Substitutions in a minibinder against a Helicobacter YlxR domain-containing protein

The target is a YlxR domain-containing protein from Helicobacter.

Target sequence: MKQPKQMRMCVKCRKRFYQKELLRLQSNGYSVCQFSGRGRSFYVCEECLGQPKTLQVIIKMNKLKPSEHHASTLKEIWNLWKK

Starting minibinder sequence: GEKNLVNLLKKEGLSDEEVKKVLKKDSPEEILHQILSLVYEKVPGVDIMYDYDEENENKIIFYVYPEDGVKEIDIKEVKKALVEAIKEFKKSLQ

Predicted structure:
Amino acid sequence: MKQPKQMRMCVKCRKRFYQKELLRLQSNGYSVCQFSGRGRSFYVCEECLGQPKTLQVIIKMNKLKPSEHHASTLKEIWNLWKK
Amino acid sequence: GEKNLVNLLKKEGLSDEEVKKVLKKDSPEEILHQILSLVYEKVPGVDIMYDYDEENENKIIFYVYPEDGVKEIDIKEVKKALVEAIKEFKKSLQ
């Protein structure tokens, strides 16, 4: 089955969404950041962004070191996306 | 899910012991993320998503999309890069 061109999957819930409904993120090896335009990225839907476990999934998937700053970094990115 | 990944890894030459070792440490999605990171190093300008085939546990479906400014994707090169990435992943287990 072929997925529509504009559809992507949330890394947390694995449900399909239109790409514009998803926040697109990257890891630089130390923190989560906004997608730069090239390279490995992943997508998270707004419902999952509101769940505490989503940050844990992101950290483990990208092998990030624990840091108290990850949560605030993700929240800042989320707020900018919704503006 | 897991069975789809196990079948892919065995198809590309990983032993039962190698597969057990990686799945003890990481989830199937974490393993695929690691493999795809290697693909991105080989084939720039693509966005790759995967899905498990619900009807056929021997199959994982990979969707390949061009990034902005990329006019064409050579699917044969992406497939080759995926096979190479799995072989590199296997070597990293030793």

All structures and binding outcomes described here are computational predictions, and none has been measured.

(1) The starting sequence is the first baseline, and D68L replaces one of its loop aspartates with leucine. Binder D68 is linked to target R38 by a backbone hydrogen bond. The substitution is predicted to impair binding greatly, and the design has no reliable modelled position on the target. Leucine retains the backbone atoms, so that bond alone does not explain the result; aspartate may help shape the loop or supply useful negative charge near the arginine.

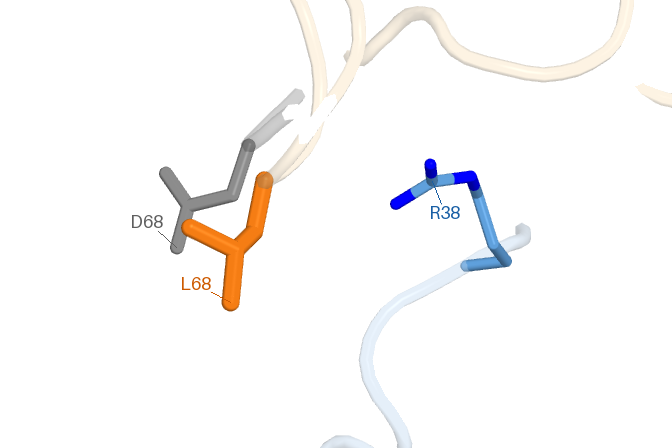
D68L overlaid on the baseline pose near target R38, with the old side chain gray, the new one orange and the target blue. Only one of the repeated predictions is pictured each time, with dashes for its possible hydrogen bonds; only those that persist from model to model count as bonds in the text.

(2) Y65E puts glutamate in the binder's second strand, where tyrosine hydrogen-bonds to target Q3 and lies against target K5 and R8. Predicted binding is severely impaired, and the baseline is unchanged. No dependable complex emerges from which to read new contacts. Although an acid might seem suited to these basic neighbours, the broad aromatic ring probably supports their long side chains in a way that glutamate cannot.

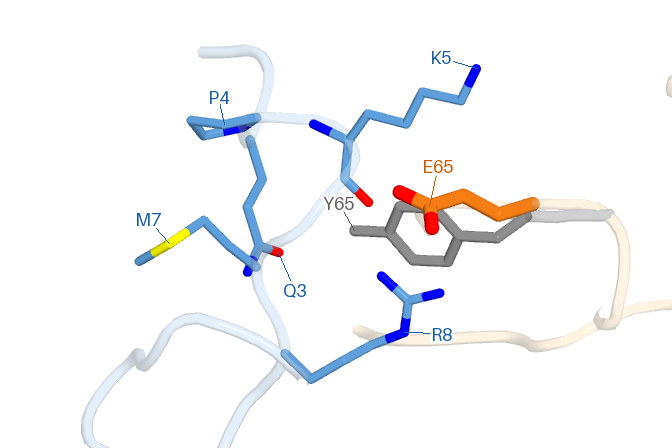
Y65E overlaid on the baseline pose, with target Q3, P4, K5, M7 and R8.

(3) Y40D introduces aspartate into the binder's third helix, replacing a tyrosine that rests on the target loop residues G39 and R40. This design is predicted to improve binding greatly and becomes the baseline. Binder D40 still touches both residues, and adds a salt bridge to target R40 and a hydrogen bond to its backbone. Elsewhere, binder H33 loses its contacts with that arginine while binder L36 comes against it. Binder E30 also gains contact with target M61, and binder K25 approaches the like charge of target K63. Pairing a short acid with the arginine is the likeliest source of the gain, though these other shifts may contribute.

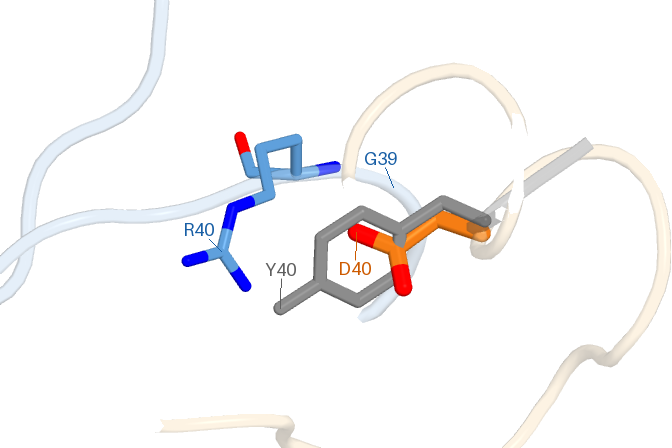
Y40D beside target G39 and R40.

(4) H33R alters the same binder helix, at a histidine that now contacts target M61 and hydrogen-bonds to target N62. A large impairment of binding is predicted, so histidine stays. The modelled arrangement of the two chains is uncertain. Arginine may be too long to reproduce the histidine's hydrogen bond, and it brings positive charge to an already basic surface.

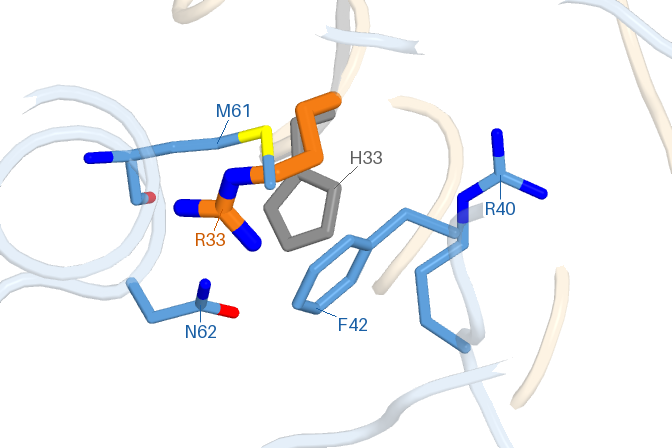
H33R overlaid on the baseline pose, with target R40, F42, M61 and N62.

(5) D40K reverses the charge of the helical binder aspartate that touches target G39 and engages both the side chain and backbone of target R40. The design is predicted to impair binding severely and is set aside. It yields no trustworthy complex. Lysine cannot form the salt bridge and would be expected to repel the arginine, which supports a role for negative charge in the gain from Y40D.

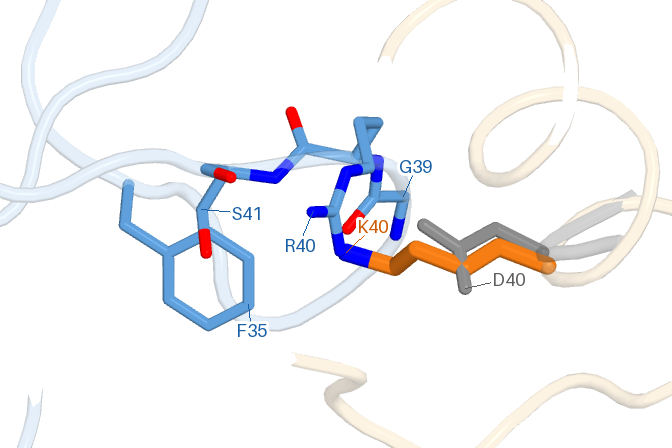
D40K overlaid on the baseline pose, with target F35, G39, R40 and S41.

(6) E30D shortens an acid in the binder's third helix by one methylene group. The glutamate lies against target K60 and M61 and forms a salt bridge with the lysine. Binding is greatly impaired in the prediction, and E30 is retained. With no credible placement of the binder, the cause can only be inferred: the charge is unchanged, so glutamate's extra reach probably matters for pairing with the lysine while touching the methionine.

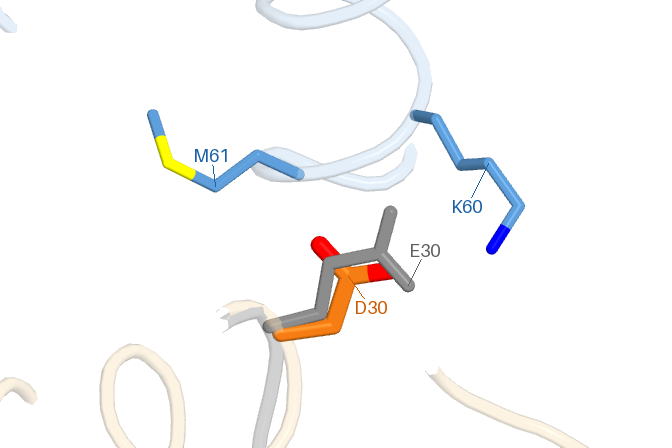
E30D overlaid on the baseline pose, with target K60 and M61.

(7) In the binder's first strand, D51L exchanges an aspartate that forms a salt bridge with target R16 for leucine. The prediction is a large impairment of binding, leaving the baseline as it is. The chains find no well-defined arrangement. Leucine has a similar branched shape but no charge, so the likely cost is the loss of an ionic partner for the arginine.

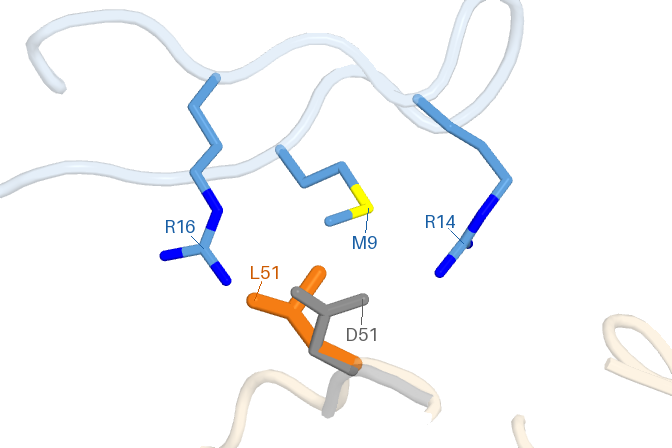
D51L overlaid on the baseline pose, with target M9, R14 and R16.

(8) M49R places arginine on the same binder strand, where methionine sits against target R8, M9 and Y43. This substitution is predicted to impair binding and is not kept. Binder R49 still touches target R8 and Y43, and it hydrogen-bonds to target S41, including its backbone. However, it lies close to target R8, R24 and R40, all positively charged, and binder Y50 loses its hydrogen bond to target R14. Repulsion plausibly outweighs the new hydrogen bonds.

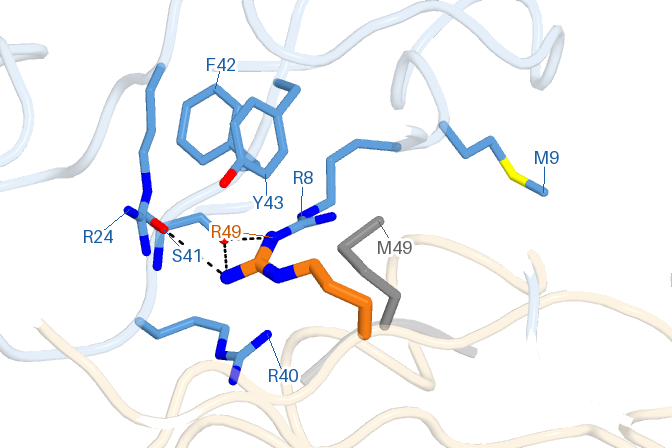
M49R among target R8, M9, R24, R40, S41, F42 and Y43.

(9) P44D puts aspartate in a binder loop, replacing a proline that only grazes target R38. Modelled binding is sharply impaired, so proline remains. No reliable complex is obtained, and so slight an original contact does not explain the loss. Proline restricts the backbone and may hold the loop leading into the first strand in a useful shape.

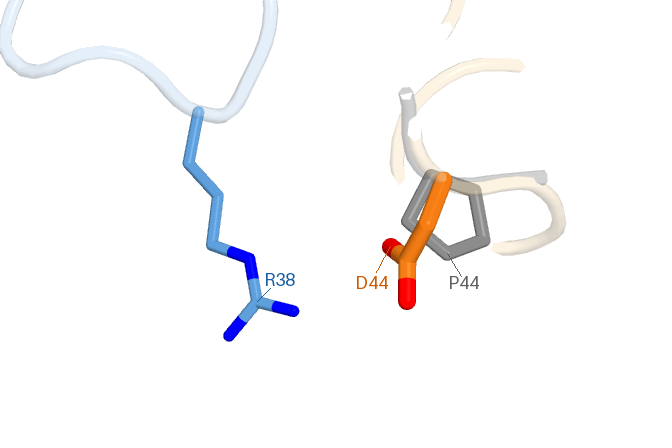
P44D overlaid on the baseline pose near target R38.

(10) E67Q replaces a binder loop glutamate with its neutral amide counterpart. The glutamate forms a salt bridge with target R24 and rests against target F35. The design is predicted to impair binding greatly and is not carried forward. Binder Q67 instead contacts target R38 and hydrogen-bonds to the backbone of target G39, while binder S37, D40 and M49 lose their packing with target R40, G39 and M9, respectively. Because the side chain hardly changes in size, the salt bridge appears to anchor this loop and help seat the wider interface.

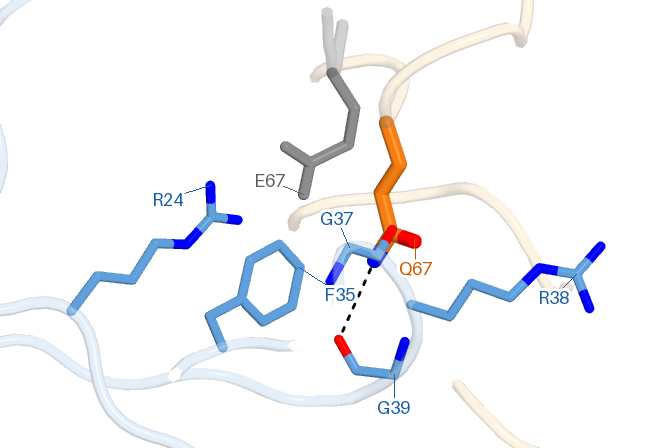
E67Q with target R24, F35, G37, R38 and G39.

(11) D51W returns to the binder's first strand, substituting tryptophan for the aspartate paired with target R16. Computed binding is severely impaired, and the aspartate stays. The binder's position is too uncertain to assign contacts. Tryptophan and leucine differ widely in size yet fare alike here, suggesting that hydrophobic surface is a poor replacement for the salt bridge.

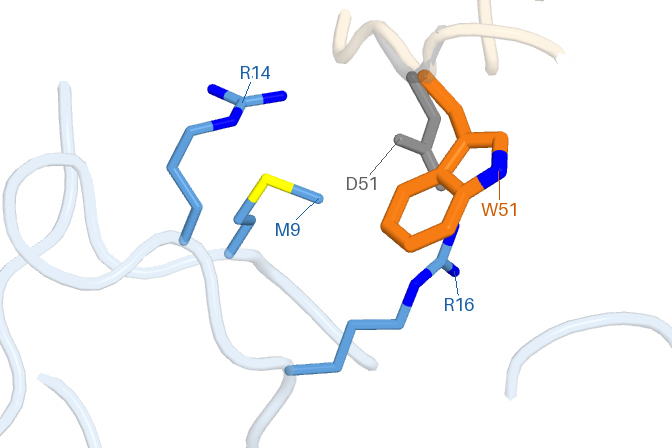
D51W overlaid on the baseline pose, with target M9, R14 and R16.

(12) L36W enlarges a leucine in the binder's third helix that has touched target R40 since Y40D was adopted. It is predicted to impair binding by a wide margin, and the baseline stands. No convincing bound arrangement is found. Leucine may provide a suitably sized nonpolar surface for the arginine, whereas the rigid indole ring could crowd it.

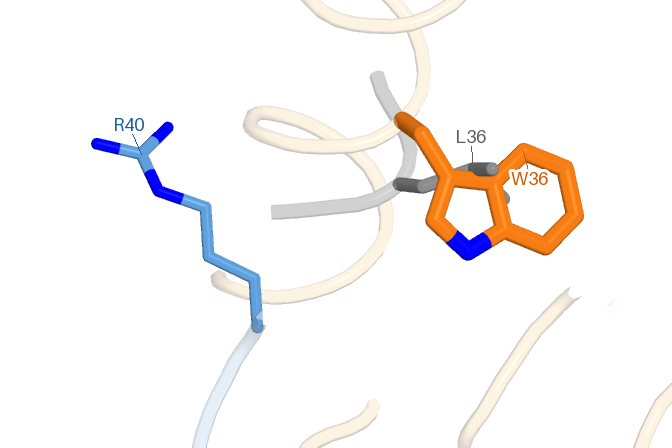
L36W beside target R40.

(13) S37D adds an acid at the next position in the binder helix, where serine also touches target R40. A severe impairment of predicted binding follows, and serine is kept. The complex is too poorly defined to show a cause. Aspartate may not fit where the smaller serine does, or may repel binder D40, one helical turn away. A nearby target arginine is evidently no guarantee that an acid will help.

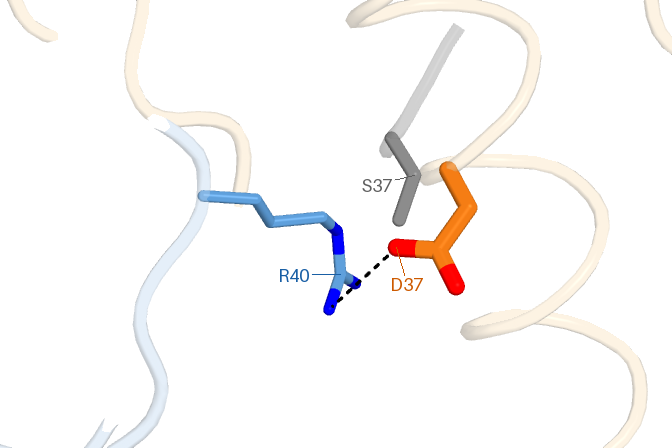
S37D beside target R40.

(14) M49L substitutes one hydrophobic residue for another in the binder's first strand, at the methionine that contacts target R8, M9 and Y43. This design is predicted to impair binding greatly and is discarded. It gives no dependable set of contacts. Branched leucine may fit less readily than flexible methionine, while offering no polar interaction with the surrounding target arginines in return.

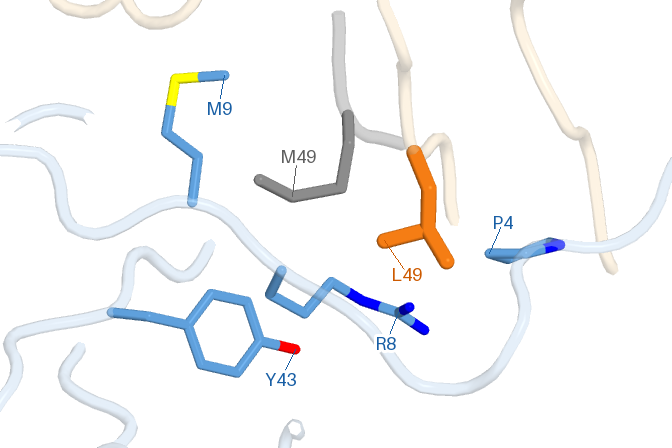
M49L with target P4, R8, M9 and Y43.

(15) L36D places aspartate in the binder's third helix, in place of the leucine lying against target R40. The predicted impairment of binding is large, so leucine remains. The binder cannot be placed with confidence. Taken with L36W, the result suggests a need for a medium-sized nonpolar side chain; aspartate also favors helices less than leucine does and would sit near binder D40.

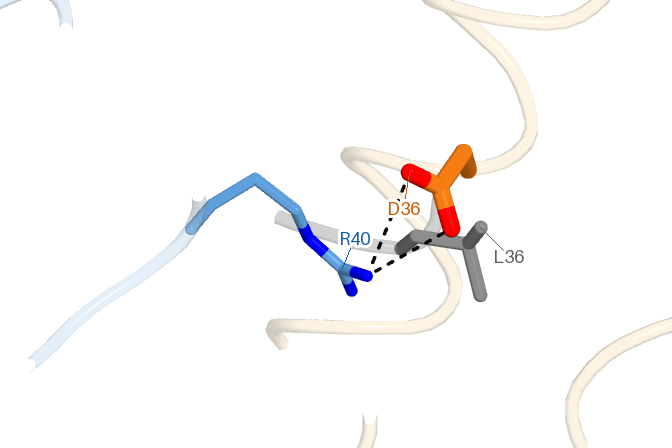
L36D beside target R40.

(16) M49D introduces aspartate into the binder's first strand, where methionine meets target R8, M9 and Y43. The substitution is predicted to improve binding greatly, making Y40D/M49D the baseline. Binder D49 keeps contact with target R8, hydrogen-bonds to the backbone of target M9 and forms a salt bridge with target R16. It no longer touches target Y43, and the hydrogen bonds from binder D40 to the target R40 backbone and from binder Y50 to target R14 are lost. The new polar interactions appear to outweigh these losses, since an acid complements this arginine-rich patch as neither leucine nor arginine can.

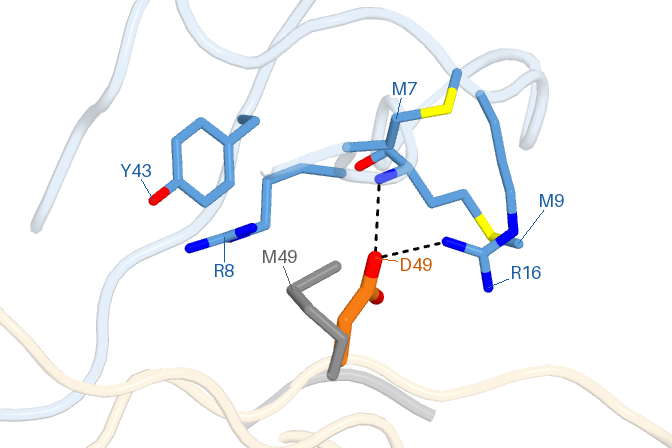
M49D with target M7, R8, M9, R16 and Y43.

(17) L38I exchanges leucine for its isomer at a site in the binder's third helix that makes no consistent contact with the target. Predicted binding is essentially unchanged, and the substitution is not adopted. Isoleucine likewise forms no lasting contact. The exchange is probably tolerated because it preserves size and hydrophobicity outside the interface.

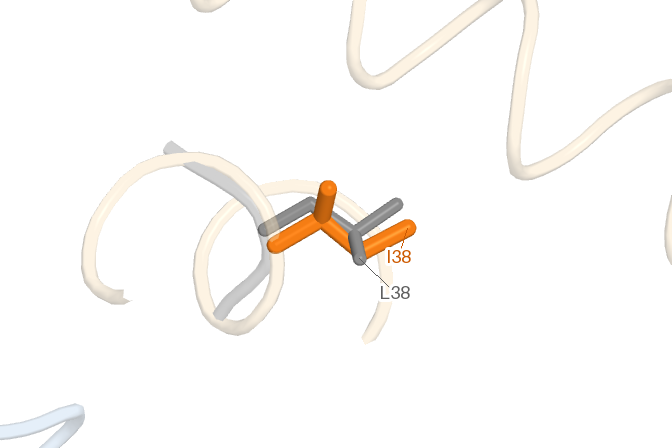
L38I, with no target residue close enough to be drawn.

(18) L14F introduces phenylalanine into a binder loop, at a leucine with no persistent target partner. The design is predicted to leave binding about the same, so the baseline keeps leucine. The aromatic ring gains no regular contact with the target, and the binder presumably accommodates it without disturbing its binding face.

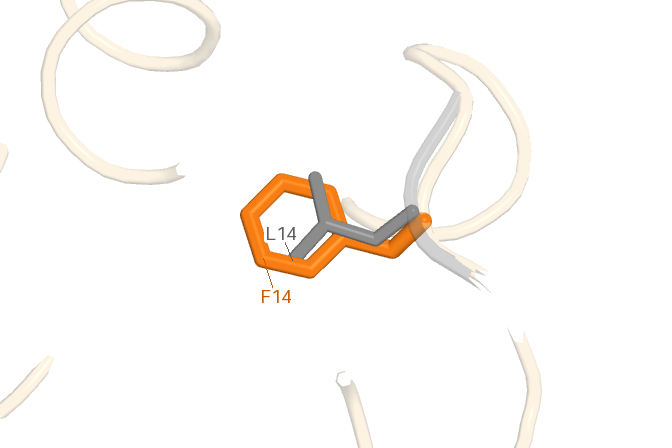
L14F, with no target residue near enough to appear.

(19) D40R puts arginine in the binder's third helix, where aspartate touches target G39 and R40 and forms a salt bridge with the latter. Binding is predicted to be greatly impaired, and aspartate is retained. No reliable complex results. As with D40K, the probable cause is that attraction to the target arginine gives way to repulsion.

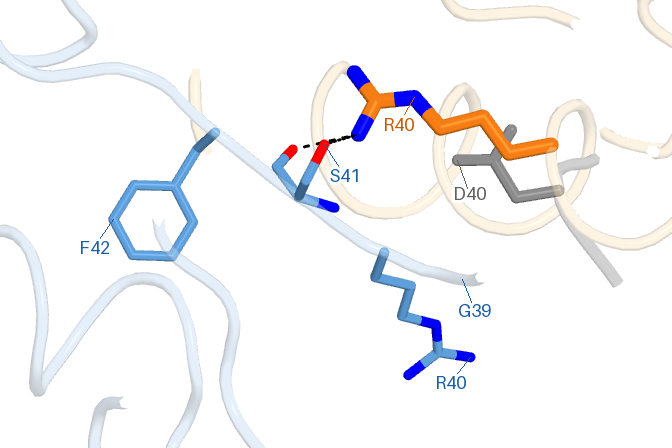
D40R with target G39, R40, S41 and F42.

The best design overall is Y40D/M49D, which has a confidently modelled interface and is predicted to improve binding greatly over the starting minibinder.

Final sequence: GEKNLVNLLKKEGLSDEEVKKVLKKDSPEEILHQILSLVDEKVPGVDIDYDYDEENENKIIFYVYPEDGVKEIDIKEVKKALVEAIKEFKKSLQ

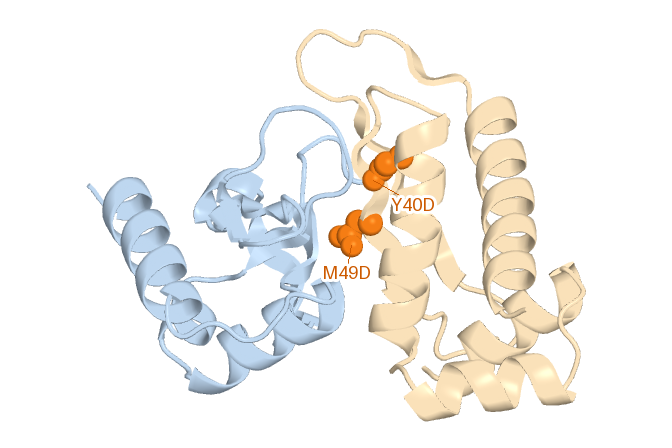
The whole final complex, with the target pale blue, the binder pale orange and the Y40D/M49D side chains as orange spheres.

The predictions favor a binder that meets this basic target with precisely placed acids. The gains come from binder D40, paired with target R40, and binder D49, which reaches target R16 and the backbone of target M9. Negative charge is also favored at binder D51, facing target R16, and binder E67, facing target R24, while binder E30 appears to need the length of glutamate to engage target K60 and M61. Further salt bridges join binder D47 to target R8 and R24, and binder D26 to target K60 and K63, although no substitution tests them.

Around these charges, the predictions favor side chains of a particular shape: binder H33 against target M61 and N62, the medium-sized L36 and small S37 of the binder against target R40, and the aromatic binder Y65 against target R8. The binder loop residues P44 and D68 are also worth retaining, though their contacts do not explain why.

The changes to avoid, by these predictions, are positive charge at binder positions 33, 40 and 49, removal of the acids at 51 and 67, added bulk at 36, and acids at 36, 37, 44 or 65 placed merely because a target arginine is near. Conservative substitutions also call for care at the interface: E30D, M49L and E67Q all greatly impair predicted binding, whereas L38I and L14F, outside it, make little difference.